# Interface mutations in an antibody Fv designed against ferrous iron transport protein A

## The starting design

The starting design is an antibody Fv modelled on ferrous iron transport protein A from Helcobacillus massiliensis. All structures and binding effects described here are inferred by computation, and none is measured.

Target: MTDSTLLSAPLFCELVLAAAHPDPGLRLRLGEMGLRPGSRLRVVQRTVGGGRVIEVASTRIALDRRTCRALAAAESAHAA

Starting design: VH: QVQLTESGPGLVAPSQSLSITCTVSGFSLTISAVHWVRQPPGKGLEWLVVIPARGEEFYNSALKSRLSISKDNSKSQVFLKMNSLQTDDTAMYYCARGATMAYWGQGTTLTVSS VL: DIELTQSPATLSVTPGDSVSLSCRASQSIEDHLHWYQQKSHESPRLLIKYASTLLSGIPSRFSGSGSGTDFTLSINSVETEDFGMYFCQQNYNFPYTFGGGTKLEIK

The two are predicted to dock like this:
């Protein structure tokens, strides 16, 4: 997949989720919270355990480090 | 093609205010952040401020009281204002796009002199 | 604020030499260290993002390494077009900061 994950994301940078989580159970739960491929998000906080707090559609979601490592996201390459 | 172009007054007297504009094309200000960075002649780069796609702006700590940034998404323009200019504010001023600042304008020179 | 310290301030080399430029952060910035080249009268050009990822179009003689606080930009067999200034920059925390730069010049 891509080189970039939520762990490498800079704070407050607008990103697009590139792929769903590989685990089907987590994929479903994340999707229910609005985190699906194509979702716009940004990382707003780093947590003590190495996880991240993600903002999706004005909702904040705390994800652990392992989950963040599995979620590919990148800045949009969209031209106008 | 992603492009950024800075424009400003060129020469300004001390104690006055700087207003400079970054005009962008090839991307939307609703999806990308824009930064301002300056470089005094013969010196290094100093990051000034970012206006993200959405949400709160972030400023250089030492300059925060003198800086403000705003934008007009529909005109594809970002505006930097700096108050109380002094001669050591003389520099090249650049705008740059993205979290890693991969795209830069050519810069506009500001000279602060009597 | 996170301070980035680049060394040496100046490197004088002959084309064909291999060189390494150092950047040290005042606290851990993980891999959020980026390298720029700036030639006279030009805007900075991003060479390497996230410590080691080469941007498209950048020659493979450039490489980056490090994490945490100690980072290195390496140029294998310097070419004449490589002379100029090199800056490191962090986007781990606001405010973003640049290192003071290393001048790569012909001996």
């Amino acid at each position: 997949m891509t080189d970039s994950t939520l762990l490498s994301a800079p704070l407050f940078c607008e990103l697009v989720l590139a792929a769903a989580h590989p685990d089907p159970g987590l994929r479903l739960r994340l999707g229910e919270m609005g985190l699906r491929p194509g979702s716009r998000l940004r990382v707003v906080q780093r947590t003590v355990g190495g996880g991240r707090v993600i903002e999706v559609a004005s909702t904040r979601i705390a994800l652990d480090r392992r989950t963040c490592r599995a979620l590919a996201a990148a800045e949009s390459a969209h031209a106008a | 093609q992603v492009q950024l172009t800075e424009s400003g007054p060129g020469l300004v007297a001390p104690s006055q205010s700087l207003s400079i504009t970054c005009t962008v094309s090839g991307f939307s200000l609703t999806i990308s952040a824009v930064h301002w960075v300056r470089q005094p002649p013969g010196k290094g780069l100093e990051w000034l401020v970012v206006i993200p796609a959405r949400g709160e702006e972030f400023y250089n700590s030492a300059l925060k009281s003198r800086l403000s940034i705003s934008k007009d998404n529909s005109k594809s323009q970002v505006f930097l204002k700096m108050n109380s200019l002094q001669t050591d504010d003389t520099a090249m001023y650049y705008c740059a796009r993205g979290a890693t600042m991969a795209y830069w304008g050519q810069g506009t020179t500001l000279t602060v002199s009597s | 604020d996170i301070e980035l310290t680049q060394s040496p301030a100046t490197l004088s080399v002959t084309p064909g030499d291999s060189v390494s430029l150092s950047c040290r952060a005042s606290q851990s910035i993980e891999d959020h260290l980026h390298w720029y080249q700036q030639k006279s009268h030009e805007s900075p050009r991003l060479l390497i993002k996230y410590a080691s990822t080469l941007l498209s179009g950048i020659p493979s003689r450039f490489s980056g390494s490090g994490s945490g606080t100690d980072f290195t930009l390496s140029i294998n067999s310097v070419e004449t077009e490589d002379f100029g200034m090199y800056f490191c920059q962090q986007n781990y925390n606001f405010p973003y900061t640049f290192g003071g730069g290393t001048k790569l010049e012909i001996k």

Residues are numbered sequentially along each chain, without an antibody numbering scheme. The Fv sits against the target loop running from Pro10 to Glu14. VH Phe58 and VL Phe94 pack on target Phe12, VL Tyr50 and Asn91 on target Pro10, and VH Ala99 on target Cys13. Salt bridges join VH Arg54 to target Glu14 and Glu55, and VL Glu30 to target Arg52. Each variant is built on the running best, initially this design.

## Valine in place of VH Gly26, lysine in place of VH Ile31, leucine in place of VL Tyr92

One would expect this variant to bind much more weakly than the running best. It has no reliable modelled pose. Previously, VH Gly26 makes a backbone hydrogen bond with target Ala80, and VL Tyr92 packs on target Arg46. Branched valine may strain the backbone, lysine may repel nearby target Arg40, and leucine lacks a ring, but these effects cannot be separated.

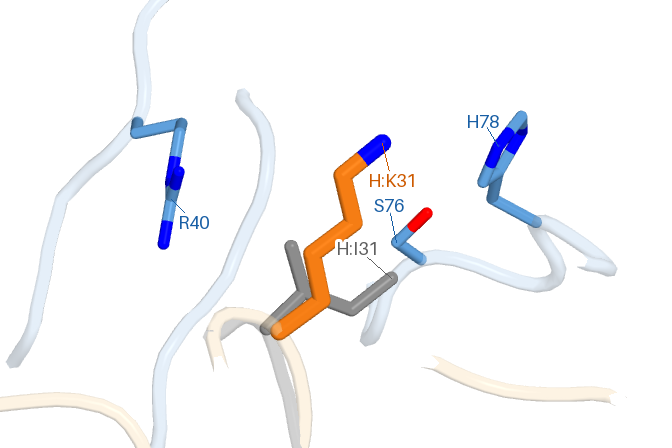
Lysine in place of VH Ile31 is overlaid on the earlier pose near target Arg40, Ser76 and His78, with the old side chain gray, the new one orange and target residues blue. Each close-up shows one of several predicted models, with close polar atoms joined by dashes; the text goes by what most predictions agree on, which may be fewer bonds.

## Leucine in place of VH Ile31

This mutation seems to leave predicted affinity about intact. In CDR-H1, isoleucine only grazes target Glu14, Arg40, Ser76 and His78, whereas leucine packs on the last two. Contact with these polar residues apparently adds little, and isoleucine stays.

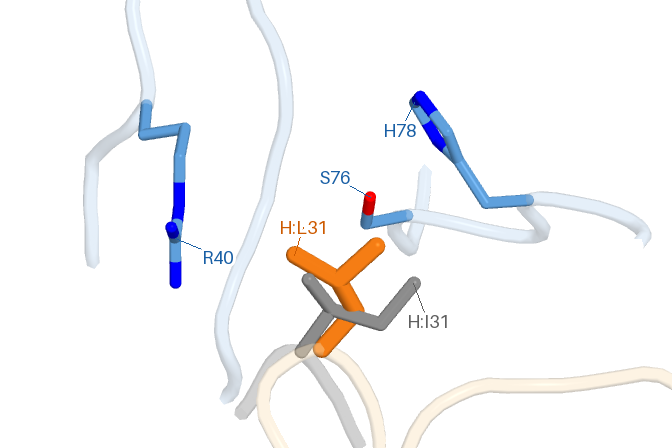
Leucine in place of VH Ile31 is shown with target Arg40, Ser76 and His78.

## Arginine in place of VH Phe27, tryptophan in place of VL Glu30

Seemingly, this variant's computed affinity is far lower than that of the running best. No dependable pose emerges. Tryptophan cannot form the salt bridge from VL Glu30 to target Arg52. VH Phe27 only skims target His78 and Ala80, but may support CDR-H1 from within, so either mutation could be responsible.

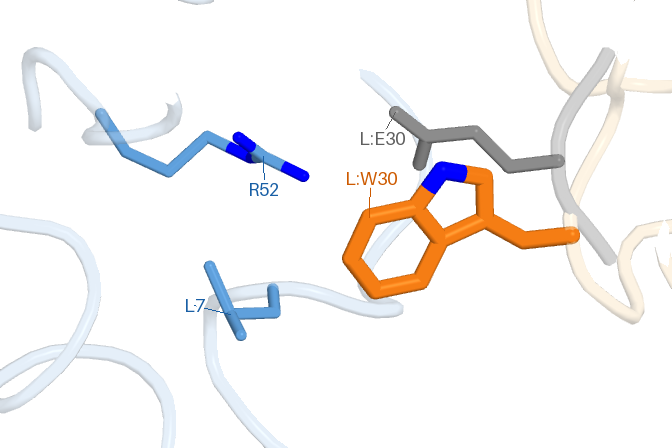
Tryptophan in place of VL Glu30 is shown with target Leu7 and Arg52.

## Lysine in place of VH Ala99, valine in place of VL His32

In predicted binding, this pair presumably makes the Fv far inferior to the running best. Its placement is uncertain. VH Ala99, in CDR-H3, packs on target Cys13, a nonpolar contact that may not suit a charge. Valine also lacks the ring nitrogen with which VL His32 hydrogen-bonds to the backbone of target Ser8.

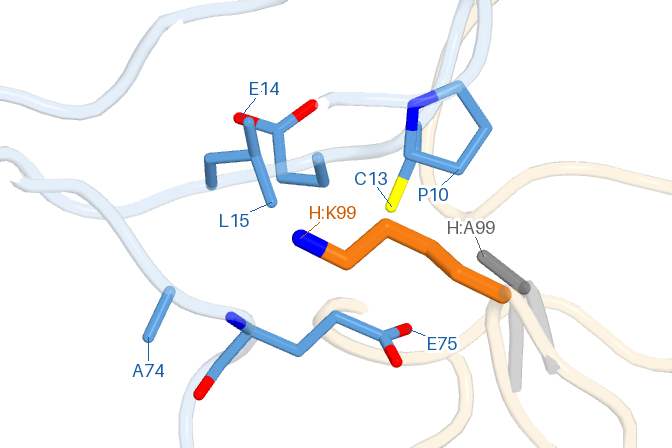
Lysine in place of VH Ala99 is overlaid on the earlier pose near target Pro10, Cys13, Leu15 and Glu75.

## Leucine in place of VH Phe27, serine in place of VL Tyr92

One would expect this variant to bind far less tightly than the running best. The model cannot place it reliably. Serine is too small to reproduce the packing of VL Tyr92 on target Arg46, although losing the VH Phe27 ring may matter too.

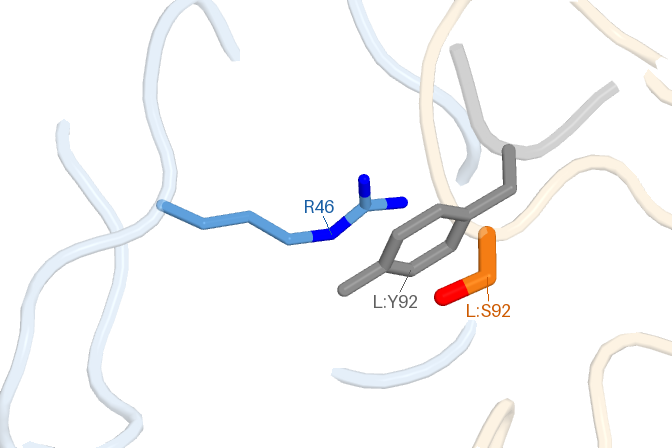
Serine in place of VL Tyr92 is shown with target Arg46.

## Histidine in place of VH Phe58, proline in place of VL Tyr92

These mutations seem to diminish predicted affinity sharply, and no convincing pose remains. Histidine is a more polar partner for target Phe12 than VH Phe58 is. Proline removes the tyrosine ring and constrains CDR-L3 where its backbone hydrogen-bonds to target Arg46. Either could account for the result.

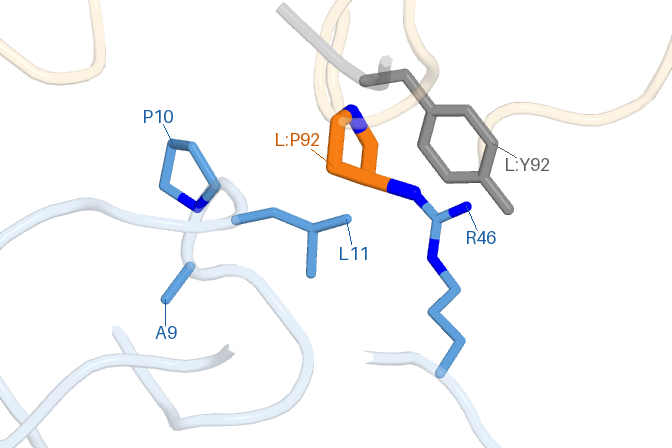
Proline in place of VL Tyr92 is shown with target Ala9, Pro10, Leu11 and Arg46.

## Leucine in place of VH Phe58

Seemingly, this variant's modelled affinity is much lower than that of the running best. Both residues pack on target Phe12, so the contacts do not explain the drop. This CDR-H2 position may need the broad, nonpolar face of phenylalanine, which neither leucine nor histidine fully supplies.

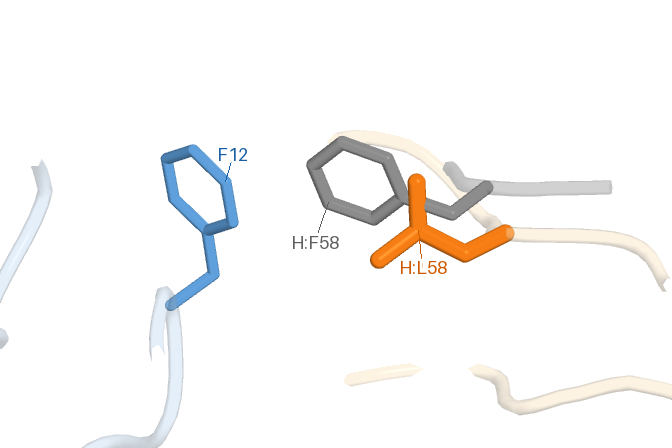
Leucine in place of VH Phe58 is shown with target Phe12.

## Aspartate in place of VH Arg54, asparagine in place of VL His32, isoleucine in place of VL Phe94

In computed binding, these mutations presumably leave the Fv far behind the running best. The pose is unresolved. Aspartate brings negative charge to where VH Arg54 pairs with target Glu14 and Glu55, making repulsion plausible. The VL mutations also remove rings that pack on target Ser8 and Phe12.

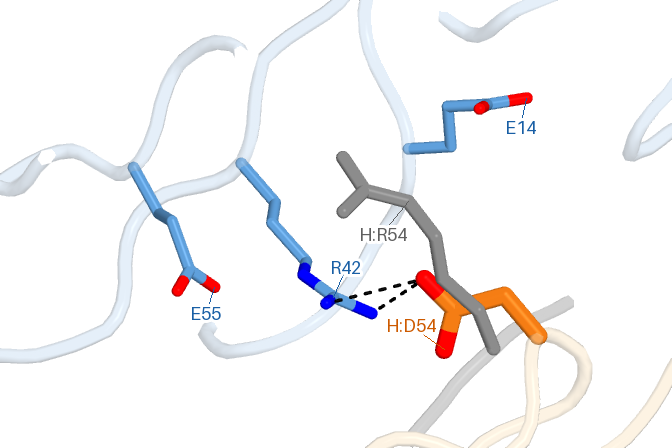
Aspartate in place of VH Arg54 is shown with target Glu14, Arg42 and Glu55.

## Lysine in place of VH Arg54, arginine in place of VL Tyr92

One would expect much weaker binding from this variant than from the running best. It adopts no trustworthy pose. Lysine keeps the charge at VH 54 but lacks the forked guanidinium group suited to bridging target Glu14 and Glu55. Arginine at VL 92 may also repel target Arg46, so lysine's own effect is unknown.

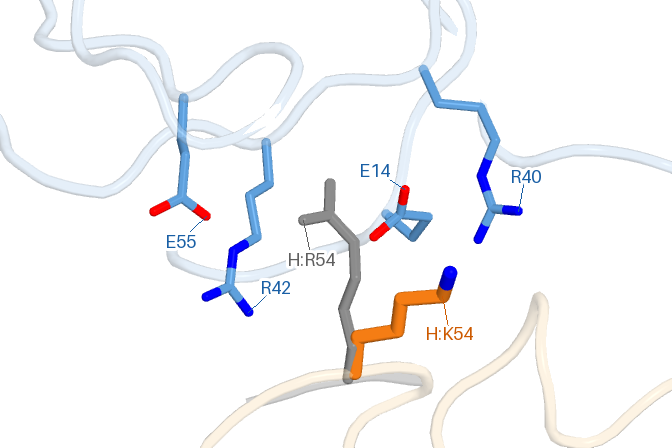
Lysine in place of VH Arg54 is overlaid on the earlier pose near target Glu14, Arg40, Arg42 and Glu55.

## Alanine in place of VH Gly55

This mutation seems to reduce predicted affinity greatly. Glycine only brushes target Arg42, while alanine packs on target Phe12, so the contacts offer no explanation. The CDR-H2 turn may require a backbone shape that glycine adopts more easily.

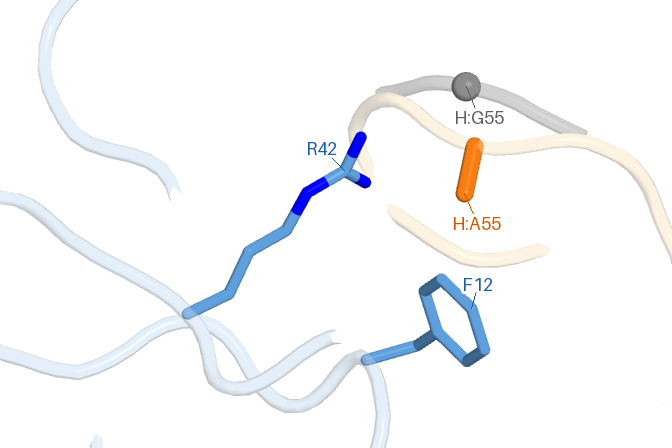
Alanine in place of VH Gly55 is shown with target Phe12 and Arg42.

## Phenylalanine in place of both VL Tyr50 and VL Tyr96

Seemingly, this variant's predicted affinity falls far below that of the running best. Its position on the target is unclear. VL Tyr50 packs on target Pro10, and VL Tyr96 lightly touches it. Only hydroxyl groups are removed, and neither has an evident hydrogen bond to the target, leaving the loss unexplained.

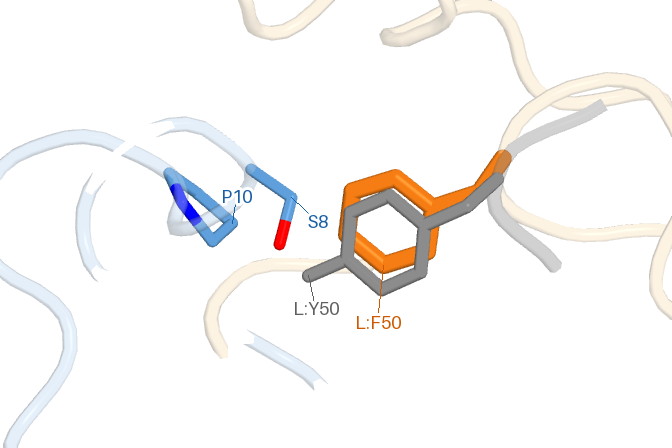
Phenylalanine in place of VL Tyr50 is shown with target Ser8 and Pro10.

## Alanine in place of VH Gly98, arginine in place of VL Tyr92, histidine in place of VL Tyr96

In modelled binding, this combination is presumably far inferior to the running best. No credible pose results. VH Gly98 and VL Tyr96 have only marginal contact with target Glu75 and Pro10, respectively, but may shape their loops. Arginine again risks repelling target Arg46. All the VL Tyr92 replacements so far lack an aromatic ring, though none appears alone.

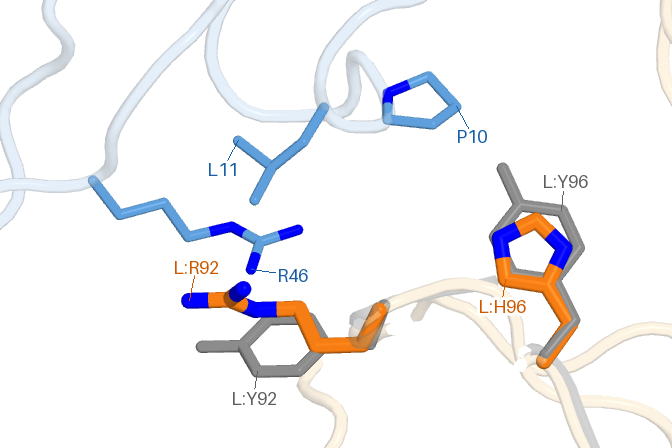
Arginine in place of VL Tyr92 and histidine in place of VL Tyr96 are overlaid on the earlier pose near target Pro10, Leu11 and Arg46.

## Alanine in place of VH Thr30, asparagine in place of VH Ile31, glutamate in place of VL Asp31

One would expect this variant to bind about as tightly as the running best. The hydrogen bond from VH 30 to target Arg40 survives, since it uses the backbone, and VH Asn31 adds another to that arginine. VL Glu31 loses aspartate's faint contact with target Ser8. These positions appear tolerant, and the starting design remains the running best.

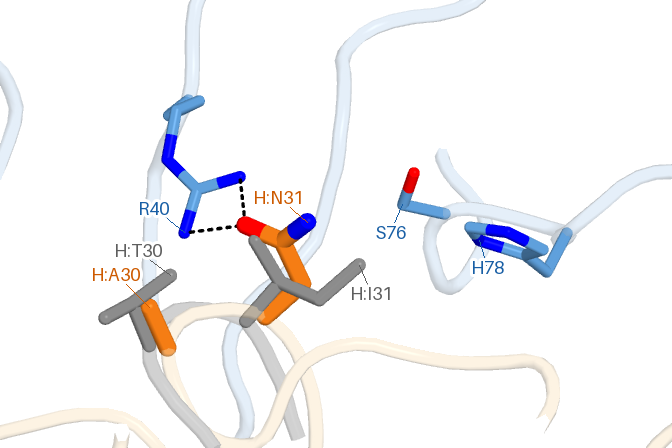
Alanine in place of VH Thr30 and asparagine in place of VH Ile31 are shown with target Arg40, Ser76 and His78.

## Leucine in place of VH Ile31, glutamine in place of VH Arg97

This pair seems to enhance predicted affinity, and both mutations are carried forward. VH Leu31 packs on target Ser76. At the base of CDR-H3, arginine's light contact with target Ser76 and His78 gives way to glutamine's with target Ala77. Since leucine alone is neutral, glutamine probably contributes, perhaps together with it. Removing a bulky, charged side chain may help, but the contacts reveal little.

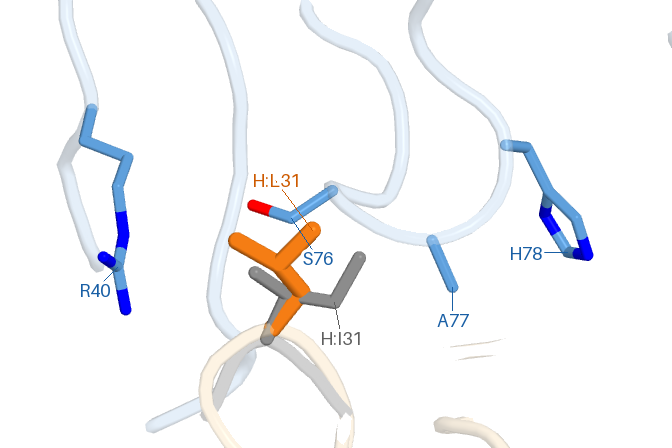
Leucine in place of VH Ile31 is shown with target Arg40, Ser76, Ala77 and His78.

## Serine in place of VH Leu31, arginine in place of VH Gln97, glutamate in place of VL Asn93

Seemingly, this variant's computed affinity is lower than that of the running best. VH Ser31 gives up the packing on target Ser76, and VL Glu93 loses asparagine's hydrogen bond to target Arg46 despite its complementary charge. VH Ala53 also stops packing on target Glu14. VH Arg97 gains a hydrogen bond to target His78 and VH Ala99 packs on target Pro10, apparently without compensating. The running best is unchanged.

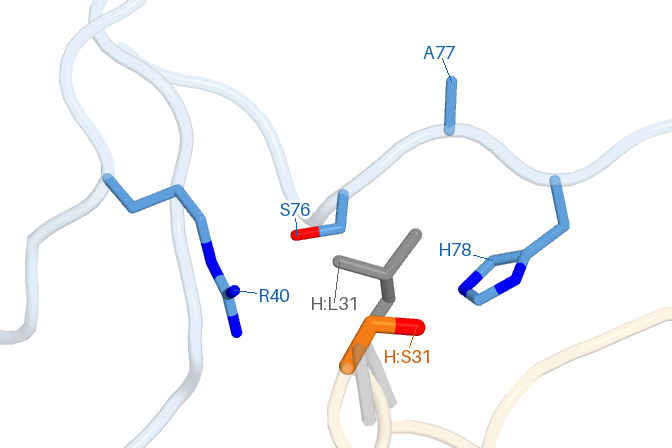
Serine in place of VH Leu31 is shown with target Arg40, Ser76, Ala77 and His78.

## Glycine in place of VH Ser32, glutamate in place of VL His32

In predicted binding, these mutations presumably make the Fv much poorer than the running best. The pose becomes unreliable. VH Ser32 scarcely meets target Glu75 and Ala77, but glycine may loosen CDR-H1. Glutamate cannot mimic the VL His32 ring that packs on target Ser8 and hydrogen-bonds to its backbone. The cause could lie with either.

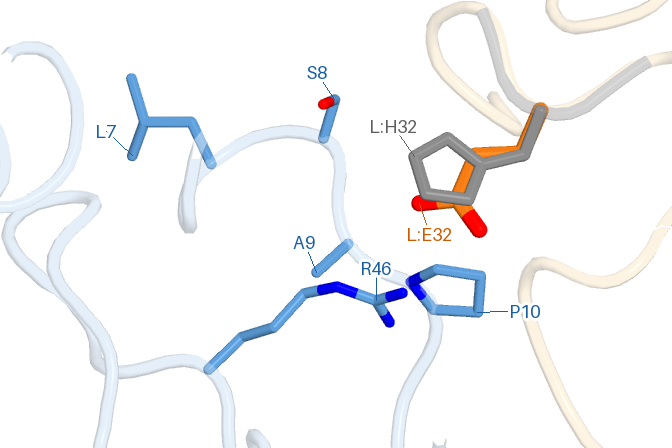
Glutamate in place of VL His32 is overlaid on the earlier pose near target Leu7, Ser8, Pro10 and Arg46.

## Valine in place of VH Pro52

One would expect this variant to bind more tightly than the running best, which it replaces. Proline hardly reaches target Phe12, whereas valine packs on it. VH Glu56 gains a salt bridge with target Arg42, VH Ala99 packs on target Pro10, and VH Arg54 moves away from the like charge of target Arg40. Backbone hydrogen bonds from VH Thr30 and Arg54 to target Arg40 and Arg42, respectively, are lost. A less constrained CDR-H2 may settle into a better fit.

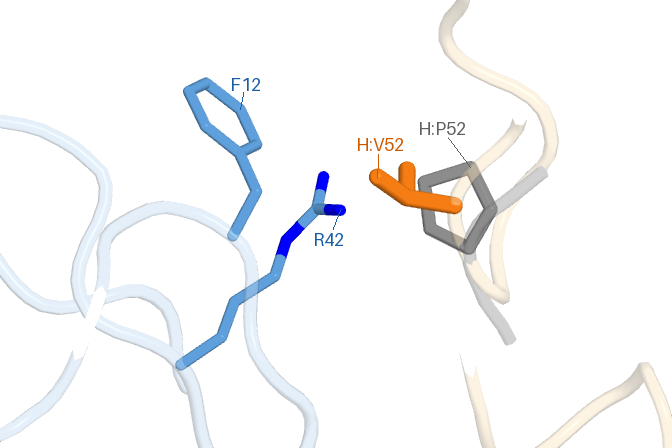
Valine in place of VH Pro52 is shown with target Phe12 and Arg42.

## Isoleucine in place of VH Ala99, tyrosine in place of VL Asn91, tryptophan in place of VL Tyr92

These mutations seem to enhance predicted affinity, and all are kept. VH Ile99 extends alanine's packing on target Pro10 and Cys13 to Leu15 and Glu75, with a backbone hydrogen bond to the latter. VL Asn91 by now only grazes target Pro10, whereas tyrosine packs on Pro10 and Ser8 and hydrogen-bonds to the Ser8 backbone. VL Trp92 preserves the packing and backbone hydrogen bond with target Arg46.

The pose shifts. VH Leu31 packs on target Ala77, VH Gln97 hydrogen-bonds to target Glu75, and VL Glu30 gains a salt bridge with target Arg65. VL His32 loses its bond to the target Ser8 backbone, and VH Arg54 its packing on target Glu14. Larger side chains plausibly fill the interface better, but no single mutation can be credited.

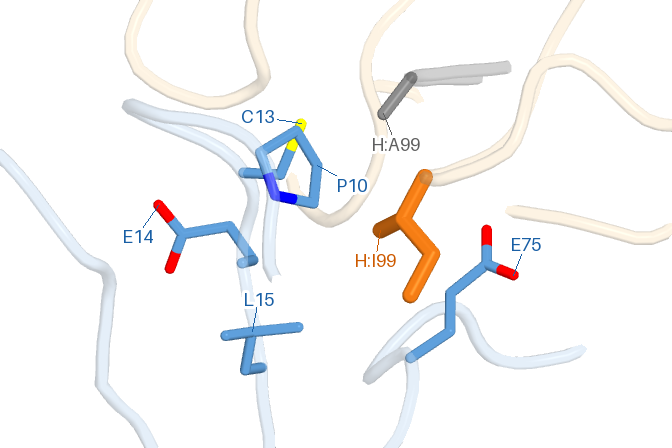
Isoleucine in place of VH Ala99 is shown with target Pro10, Cys13, Leu15 and Glu75.

## The final design

This variant is the best overall, with a confidently modelled interface and far stronger predicted binding than the starting design. It carries VH Leu31, Val52, Gln97 and Ile99, and VL Tyr91 and Trp92.

Final design: VH: QVQLTESGPGLVAPSQSLSITCTVSGFSLTLSAVHWVRQPPGKGLEWLVVIVARGEEFYNSALKSRLSISKDNSKSQVFLKMNSLQTDDTAMYYCAQGITMAYWGQGTTLTVSS VL: DIELTQSPATLSVTPGDSVSLSCRASQSIEDHLHWYQQKSHESPRLLIKYASTLLSGIPSRFSGSGSGTDFTLSINSVETEDFGMYFCQQYWNFPYTFGGGTKLEIK

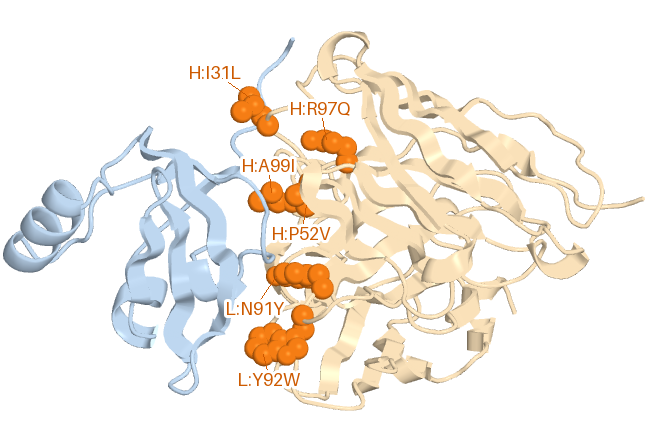
The final complex shows the target in pale blue, the binder in pale orange and side chains that differ from the start as orange spheres.

## What the target asks of a binder

The predictions favor close packing around the target loop: phenylalanine at VH 58 against Phe12, a branched nonpolar residue at VH 99 against Pro10, Cys13 and Leu15, and polar aromatics at VL 32, 50 and 91 around Ser8. Target Arg46 appears to suit an aromatic at VL 92 beside asparagine at VL 93.

Around this core, they favor arginine at VH 54 for target Glu14 and Glu55, and glutamates at VH 56 for target Arg42 and at VL 30 for target Arg52 and Arg65. Valine is preferred to proline at VH 52, and neutral glutamine to arginine at VH 97, while VH 30 and 31 allow some latitude.

The clearest predicted changes to avoid are leucine at VH 58 and alanine at VH 55, each costly alone. Placing a charge at VH 99, removing the ring at VL 32 or 92, and disturbing the salt bridges also look unfavorable, although that evidence comes only from combined mutations.